# Mutating a minibinder against an archaeal N-acetyltransferase

The target is an N-acetyltransferase from Candidatus Bathyarchaeota archaeon, possibly a single domain of it.

Target sequence: MCRMITPLAGEVVIKYAEPENLPSIIEINRSELPENYPPSFFMDLLERFPNYFLVAVLAQTGEVVGYVMCRIEVGFPSEGGFSVVRKGHIVSLAVKKQFHGRGVGAILMKSVLDEMIRNSIDESFLEVRISNENAIRLYRKLGYEVVREIPHYYLDGTSGLLMVKKLR

Starting minibinder sequence: EEDEEEEEEEEKKLLRQAALYQKQFKKTLSKFKKASKAARKSGKGSKSSRRYLINLLAELISLRDKLREIKDEHRKARKKRYYRQQ

Modelled complex:
Amino acid sequence: MCRMITPLAGEVVIKYAEPENLPSIIEINRSELPENYPPSFFMDLLERFPNYFLVAVLAQTGEVVGYVMCRIEVGFPSEGGFSVVRKGHIVSLAVKKQFHGRGVGAILMKSVLDEMIRNSIDESFLEVRISNENAIRLYRKLGYEVVREIPHYYLDGTSGLLMVKKLR
Amino acid sequence: EEDEEEEEEEEKKLLRQAALYQKQFKKTLSKFKKASKAARKSGKGSKSSRRYLINLLAELISLRDKLREIKDEHRKARKKRYYRQQ
Repeated sequence: MCRMITPLAGEVVIKYAEPENLPSIIEINRSELPENYPPSFFMDLLERFPNYFLVAVLAQTGEVVGYVMCRIEVGFPSEGGFSVVRKGHIVSLAVKKQFHGRGVGAILMKSVLDEMIRNSIDESFLEVRISNENAIRLYRKLGYEVVREIPHYYLDGTSGLLMVKKLR
Repeated sequence: EEDEEEEEEEEKKLLRQAALYQKQFKKTLSKFKKASKAARKSGKGSKSSRRYLINLLAELISLRDKLREIKDEHRKARKKRYYRQQ
């Protein structure tokens, strides 16, 4: 029985990921992103943070076309300070290329951010390639701001941007 | 003529190889789905059950990589025949 997080009339539905989705999720990750995690990592996040691991599926077929997976951690604010806060880390977000430009990534992100807000998470953060202008634009529209550059963060030597959104 | 016939046989061999890997992929995917449903129903996540599922996922990844390689080699073989027919 699938539970809808954000109802979408006609085409794409957001659901909590289930173990049966993992083959599809991993295939999307390996097709769309250079950051490829071992299967154990996907299982860890699904087991530990099930409410923050979402899939976008076609309503008619059940085909997985995108996912977002996150972890929740306790630490200090990403922008500085010594208060102890709960942080939602967007670990990975990917959408099949043929579904780009339809707002699927935005809906996945909005749905998981709504989940974080419902659970009193204080901020969300992510890393993004400095060259990924489309993703940076998306994250800015969702309220993320660049906090700093992380030199040579990615294995290919590309710098990353740390982006943060205050939820509270 | 001999080169063209040899290339056509190589193309057929690649497609036969792909069919075998695709059959194994479907079988492994079925095993994964069955095992993950069984693990969820029991409500118990044993280390051996988890390891089995992880191994099946790794096998699916390996099989997909092999299929991608065969697809690339098939594309190269077809491209050779196409240029020769011009």

All structures and binding effects described here come from computation, and only experiments could confirm them.

Variant 1. Lys37→Arg + Arg50→Leu lowers the predicted affinity relative to the starting design. The mutation in the binder's first helix keeps a positive charge, while the one in its second helix trades a charged side chain for a hydrophobic one. Neither the starting design nor this variant can be placed reliably on the target, so there are no contacts to explain the difference. The starting design remains the running best.

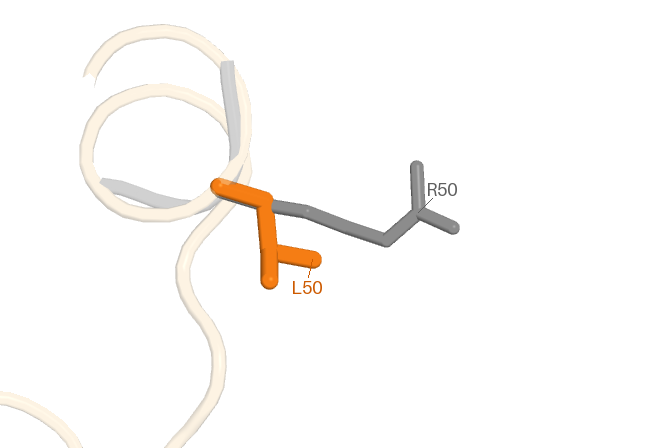
Arg50→Leu, with the old binder laid onto the new pose; close-ups show the old side chain in gray, the new one in orange and target residues in blue, though none is near enough to appear here. The close-ups each come from a single predicted structure, whose polar contacts are dashed; the text counts only contacts that most of the models share.

Variant 2. Phe32→Glu + Arg50→Lys is disfavored by the calculation. An aromatic ring in the first helix becomes a carboxylate, and position 50 stays positive with a different end group. Losing a large hydrophobic side chain is chemically the more drastic step, but the binding mode is still uncertain and the two effects cannot be separated. Both mutations are dropped.

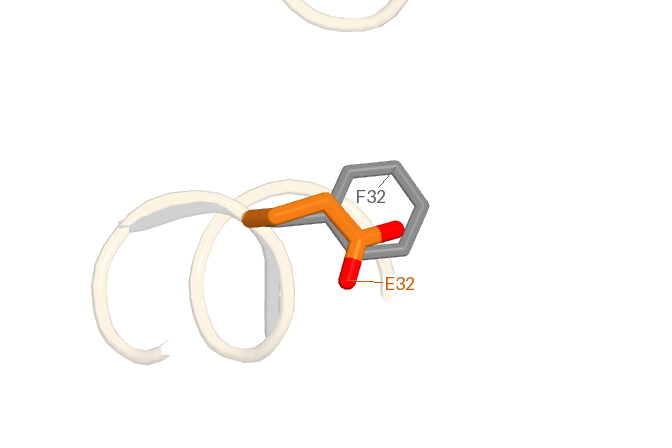
Phe32→Glu, with the old binder laid onto the new pose and no target residue within range.

Variant 3. With Arg50→Gln alone, predicted affinity is lower than for the running best. Glutamine can form hydrogen bonds, but it is shorter than arginine and has no charge. Here the loss belongs to position 50, although without a dependable model of the complex it cannot be traced to a particular contact. The binder keeps Arg50.

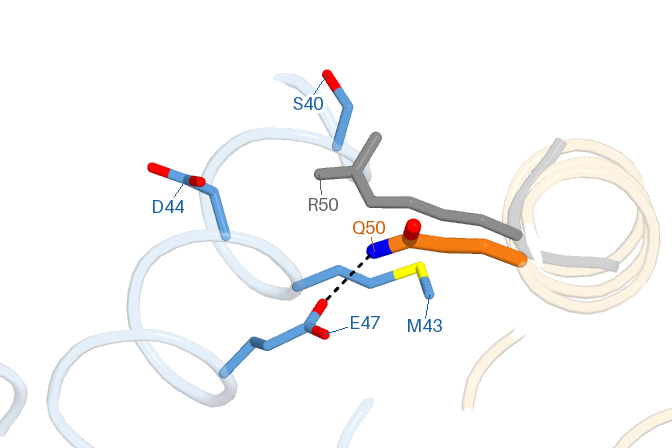
Arg50→Gln beside target residues Ser40, Met43, Asp44 and Glu47.

Variant 4. Gln24→Glu + Lys37→Ala + Ile54→Leu + Arg68→Met leaves the predicted affinity about the same. Across the two helices, these mutations add a negative charge, remove two positive ones and reshape a hydrophobic side chain. The binder still has no well-defined position on the target, so the result says little about what these sites would prefer in a formed interface. None of the mutations is kept.

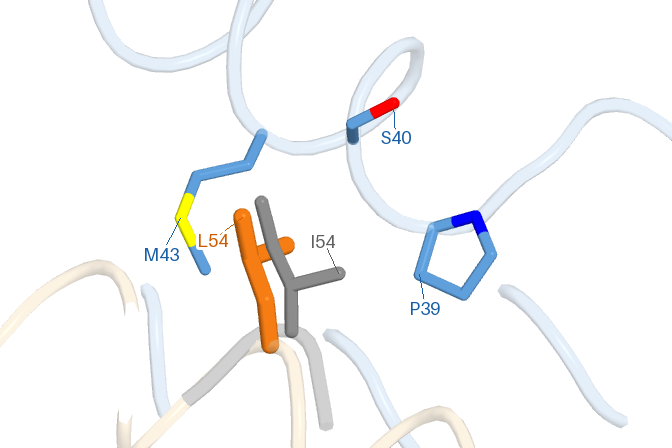
Ile54→Leu with target residues Pro39, Ser40 and Met43.

Variant 5. The calculation favors Ala58→Glu + Arg78→Gln, both in the second helix. A credible binding mode now emerges, in which binder Glu58 rests against target Pro39 and Gln78 makes no lasting contact. Proline has no charge to pair with, so the glutamate presumably offers the nonpolar stem of its side chain, which reaches farther than alanine does. The pair also makes the binder less positive. The gain cannot be assigned to either mutation alone, and both enter the new running best.

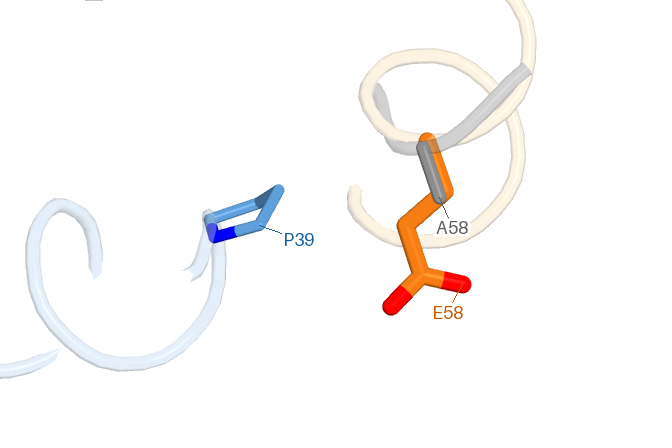
Ala58→Glu next to target Pro39.

Variant 6. Arg50→Tyr + Arg64→His raises the predicted affinity. In the running best, binder Arg50 lies against target Met43 and forms salt bridges with Asp44 and Glu47, while binder Arg64 pairs with target Glu27. After the change, Tyr50 packs against Met43 and Asp44 and hydrogen-bonds to Asp44. His64 sits against Pro23 and Ser24 and hydrogen-bonds to Glu27. The pose also shifts, rearranging the contacts of the first helix: binder Phe25 reaches target Pro23, Leu29 moves from Pro23 to Pro19 and Glu20, and Phe32 leaves Glu20 and Pro23.

A plausible reading is that a ring with a polar group suits these sites, because it can cover surface and still satisfy a carboxylate, whereas an exposed salt bridge is weakened by water. Leucine, lysine and glutamine at position 50 lack such a ring, though they appear in a different background. The shift and the two mutations cannot be disentangled, and Tyr50 and His64 are carried forward together.

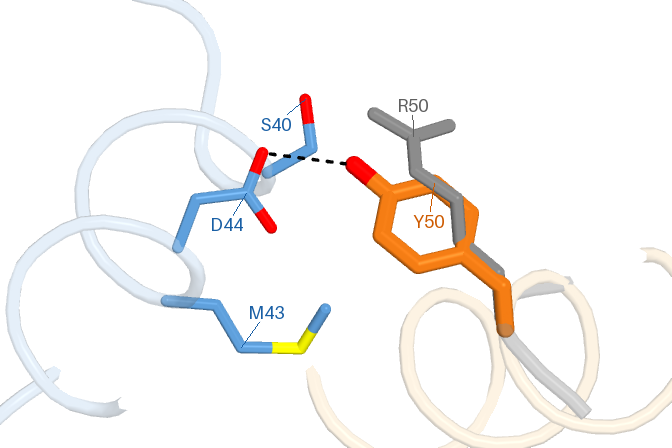
Arg50→Tyr with target Ser40, Met43 and Asp44, the old binder being laid onto the new pose.

Variant 7. Predicted affinity is higher with Ser36→Gln. The serine, in the binder's first helix, only grazes target Glu47, whereas the glutamine forms a hydrogen bond with it. The likely explanation is reach: both side chains can donate to a carboxylate, but the longer one spans the gap. This single mutation illustrates how a near miss at the interface can become a specific interaction. Gln36 joins the running best.

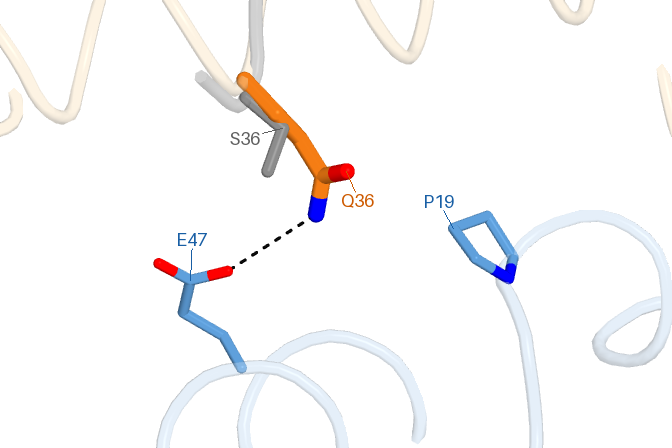
Ser36→Gln with target residues Pro19 and Glu47.

Variant 8. Gly45→Pro + Arg68→Glu makes no appreciable difference to the predicted affinity. Binder position 45 lies in the loop between the helices and stays clear of the target with either residue. Binder Arg68 forms a salt bridge with target Glu27 but is also close to the positive Lys96. Glu68 gives up both the attraction and the repulsion, and brings its own negative charge near Glu27. Meanwhile, binder Asp65 is no longer close to Glu27, which relieves another like-charge pairing. These electrostatic changes may roughly cancel. The running best retains Gly45 and Arg68.

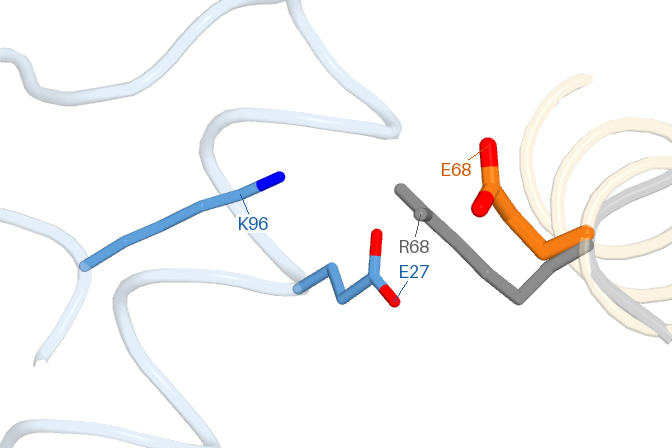
Arg68→Glu with target residues Glu27 and Lys96.

Variant 9. Leu60→Met is favored by the calculation. In the second helix, binder Leu60 just brushes target Pro23, and the methionine lightly touches both Pro19 and Pro23. A slender, unbranched side chain may adapt better to the space beside these proline rings. The contacts are faint, however, and explain the gain only in part. Met60 is carried forward.

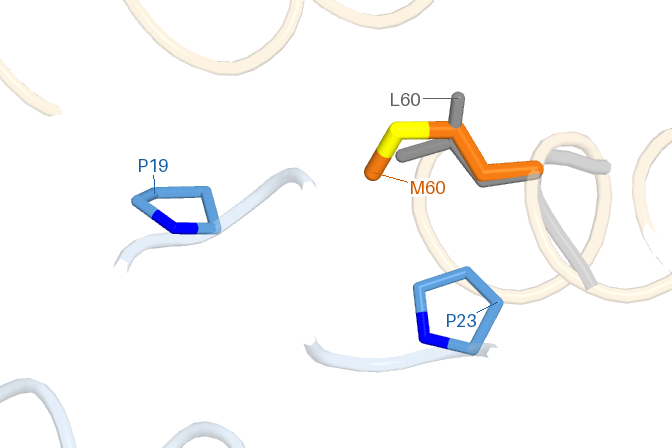
Leu60→Met near target Pro19 and Pro23.

Variant 10. After Lys79→Glu, predicted affinity is essentially unchanged. This position lies toward the end of the binder's second helix, and neither residue has a persistent contact with the target. Even a full charge reversal can pass unnoticed when the side chain has no partner. The running best stays as it is.

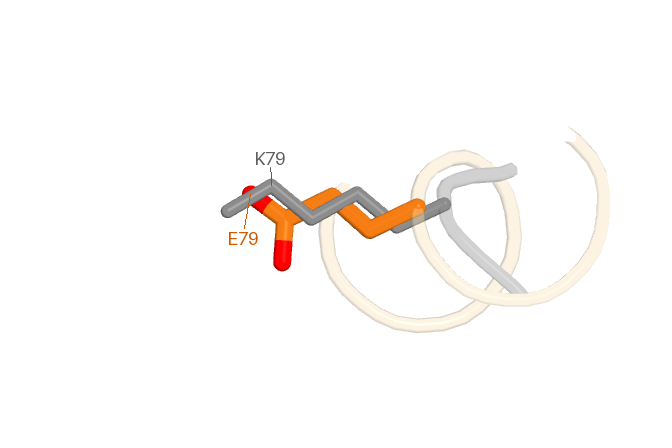
Lys79→Glu, with no target residue close enough to be drawn.

Variant 11. Phe32→Leu + Lys33→Glu + Leu53→Arg + Glu58→Lys gives a far lower predicted affinity, and the binder loses its defined pose. In the running best, binder Phe32 lies against target Pro19 and Met43, Lys33 forms a salt bridge with Glu20, Leu53 contacts Met43, and Glu58 now only skims Pro39. If that geometry held, Leu32 would cover less surface, Glu33 would face a like charge, and Arg53 would push a charged group toward a methionine. Any of these could be costly, and the reversal at position 58 may contribute too. All four mutations are discarded.

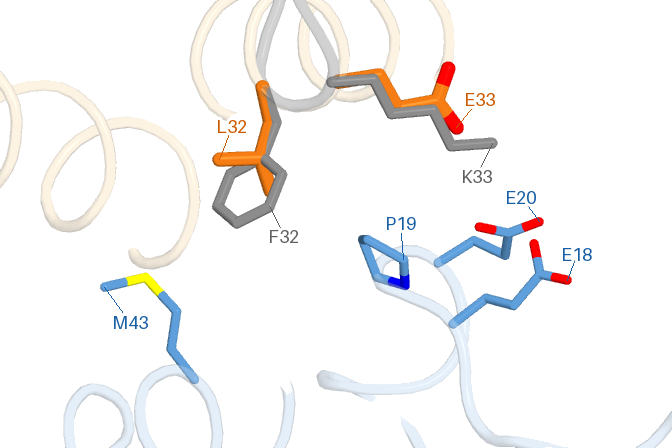
Phe32→Leu and Lys33→Glu with target Glu18, Pro19, Glu20 and Met43, the variant being laid onto the earlier design's pose.

Variant 12. The calculation is indifferent to His74→Tyr. Both rings, on the binder's second helix, stay out of regular contact with the target. Tyrosine brings packing and hydrogen bonding at position 50, but here it apparently has no target surface on which to use either. His74 is retained.

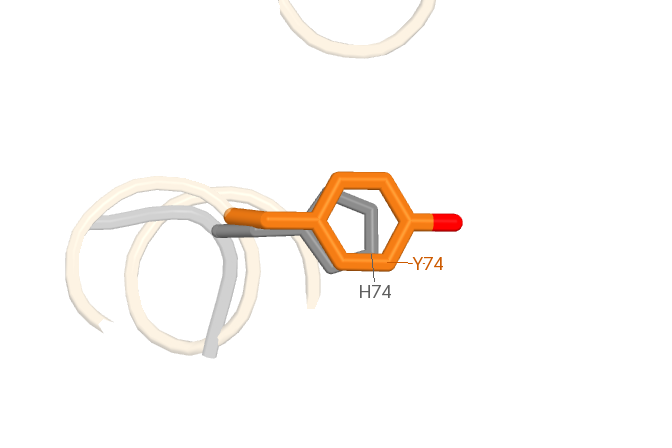
His74→Tyr, with no target residue nearby to display.

Variant 13. Phe25→Pro + Phe32→Asn is strongly disfavored by the calculation, and no reliable complex remains. Before the change, binder Phe25 covers target Pro23, and Phe32 lies against Pro19 and Met43. Aromatic faces are good partners for proline rings and methionine, and this variant removes both from the first helix. Proline may also distort that helix, since it lacks a backbone amide hydrogen, while asparagine is small and polar for such a site. Glutamate, leucine and asparagine at position 32 all occur in disfavored variants, which suggests that the ring matters, although each comes with other mutations. Both phenylalanines stay.

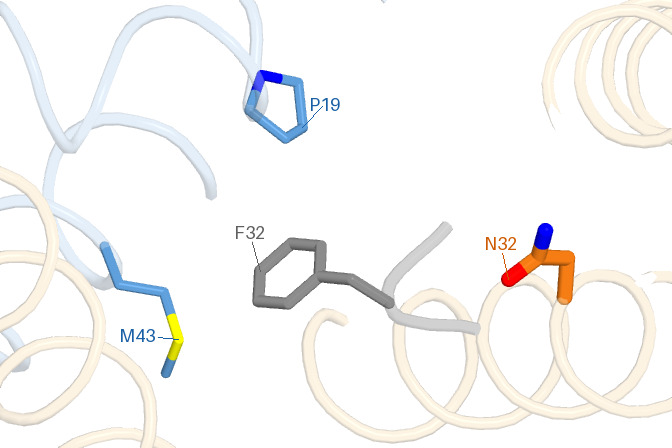
Phe32→Asn with target Pro19 and Met43, the variant being laid onto the earlier design's pose.

Variant 14. Predicted affinity falls steeply with Met60→Trp. Binder Met60 makes only glancing contact with target Pro19 and Pro23, and with tryptophan in its place the binder no longer settles into a clear pose. The rigid indole is probably too bulky for a space that accepts leucine and suits methionine better. Light contact therefore does not necessarily mean that there is room to fill. The running best keeps Met60.

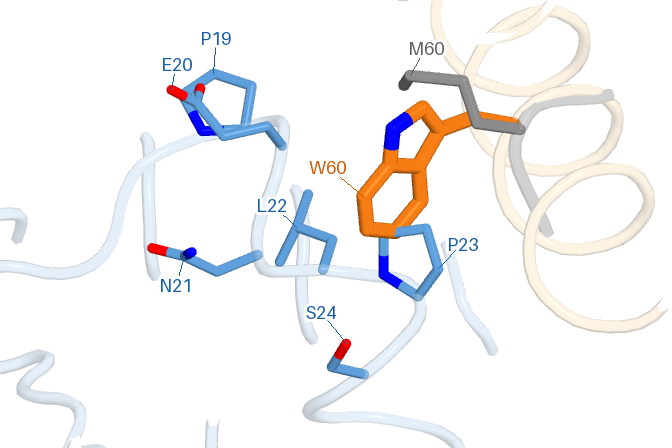
Met60→Trp with target Pro19, Glu20, Asn21, Leu22, Pro23 and Ser24, the variant being laid onto the earlier design's pose.

Variant 15. For Phe25→Met + Leu57→Phe, predicted affinity is much lower and the binding mode becomes uncertain. In the running best, binder Phe25 meets target Pro23, while Leu57 nestles among Leu22, Pro39 and Met43. Both mutations preserve hydrophobicity, so shape is the likelier problem. A phenyl ring may overfill the site that leucine occupies, and methionine may be a poor substitute for a flat face against Pro23. Their separate costs are unknown, and neither is adopted.

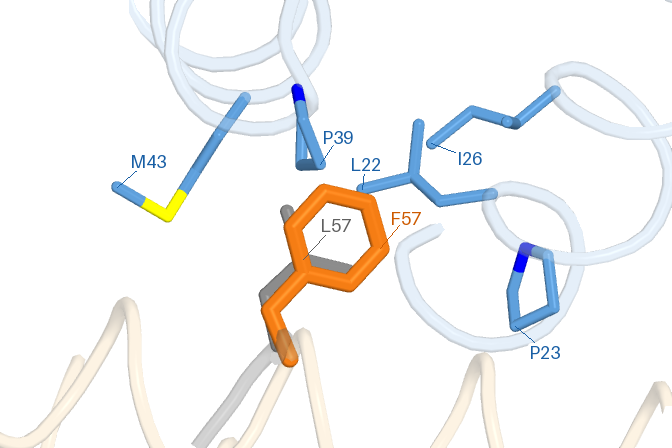
Leu57→Phe among target residues Leu22, Pro23, Ile26, Pro39 and Met43.

Variant 16. Glu7→Asp + Leu15→Glu + Lys41→Ala + Lys71→Tyr yields a higher predicted affinity. The first three positions are in the binder's first helix and the fourth is in its second. None engages the target consistently before or after mutation, so the contacts do not explain the gain. An indirect effect through the helices or the lower net charge is possible, but it is not established. All four mutations pass into the running best as a set.

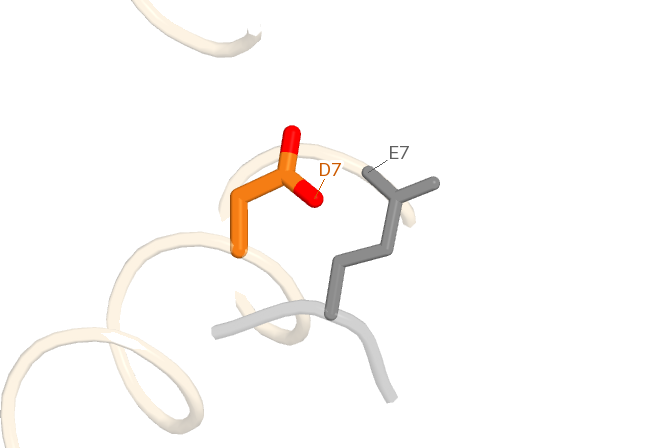
Glu7→Asp, with no target residue within drawing distance.

Variant 17. His74→Tyr + Arg75→Asp is neither favored nor disfavored by the calculation. These neighbors in the second helix have no stable partners on the target in either form. The result agrees with variant 12, and it shows that making the binder more negative does not bring a predicted gain by itself. The running best is unchanged.

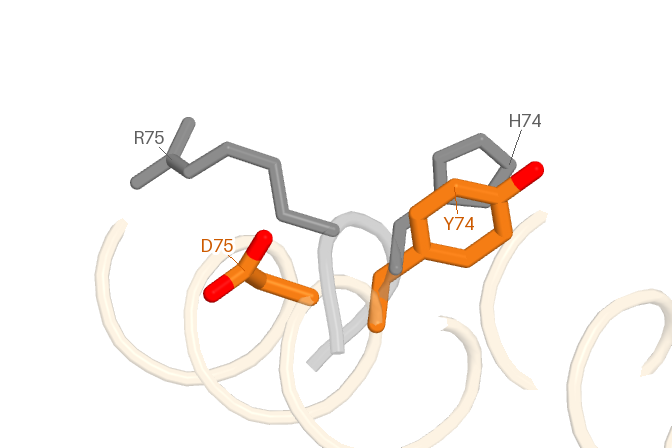
His74→Tyr and Arg75→Asp, with no target residue near enough to show.

Variant 18. With Ala35→Val + Arg75→Asp, predicted affinity stays about level. Binder position 35 is next to Gln36 in the first helix, yet neither alanine nor the larger valine keeps contact with the target. Position 75 again has no partner. Being adjacent in sequence to an interface residue is not enough, since each step along a helix turns the side chain in a new direction. Neither mutation is kept.

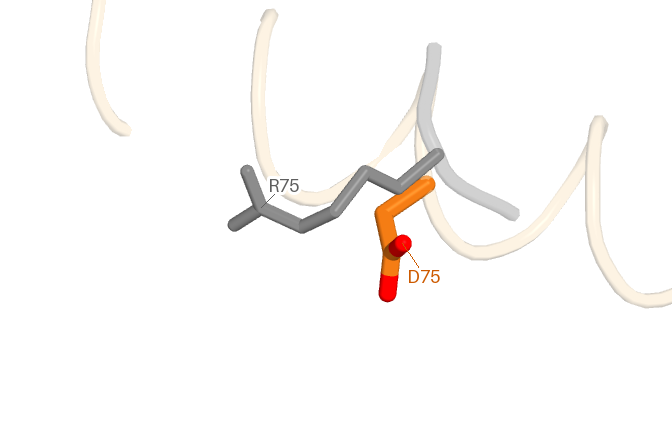
Arg75→Asp, with no target residue in range of the close-up.

The best design overall is variant 16, with a far higher predicted affinity than the start and a confidently modelled interface. It carries Glu7→Asp + Leu15→Glu + Ser36→Gln + Lys41→Ala + Arg50→Tyr + Ala58→Glu + Leu60→Met + Arg64→His + Lys71→Tyr + Arg78→Gln.

Final sequence: EEDEEEDEEEEKKLERQAALYQKQFKKTLSKFKKAQKAARASGKGSKSSYRYLINLLEEMISLHDKLREIYDEHRKAQKKRYYRQQ

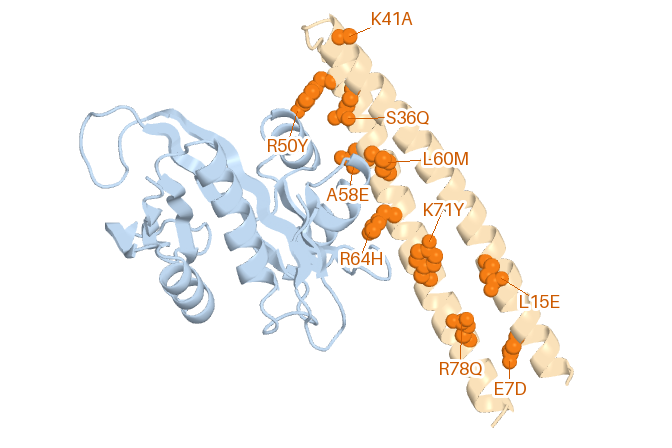
The whole final complex, with the target in pale blue, the binder in pale orange and the side chains that differ from the start as orange spheres.

Against this target, the predictions favor a closely fitted hydrophobic face over a largely helical patch formed by Pro19, Leu22, Pro23, Ile26, Pro39 and Met43. The binder's first helix supplies aromatic rings, Phe25 on Pro23 and Phe32 on Pro19 and Met43, with Leu29 against Pro19 and Glu20. Its second helix supplies aliphatic side chains: Leu53 and Ile54 at Met43, Leu57 among Leu22, Pro39 and Met43, and Ile61 against Pro23, Ile26 and Pro39. A flexible methionine is preferred at binder position 60.

Around that patch, the predictions favor hydrogen-bond donors and positive charges that reach the target's acidic residues. Binder Lys33 pairs with Glu20, Gln36 and Arg40 with Glu47, Tyr50 with Asp44, and His64 and Arg68 with Glu27. Neutral donors can serve well here, especially rings that also pack. Binder Asp65 remains close to the like charge of Glu27, and it is never mutated.

The calculation advises against tryptophan at binder position 60. With less certainty, because the mutations come in groups, it also disfavors removing the phenylalanines, putting proline into the first helix, enlarging Leu57, charging position 53 or making position 33 acidic. Changes away from the interface usually leave the predicted affinity where it is, with variant 16 an unexplained exception.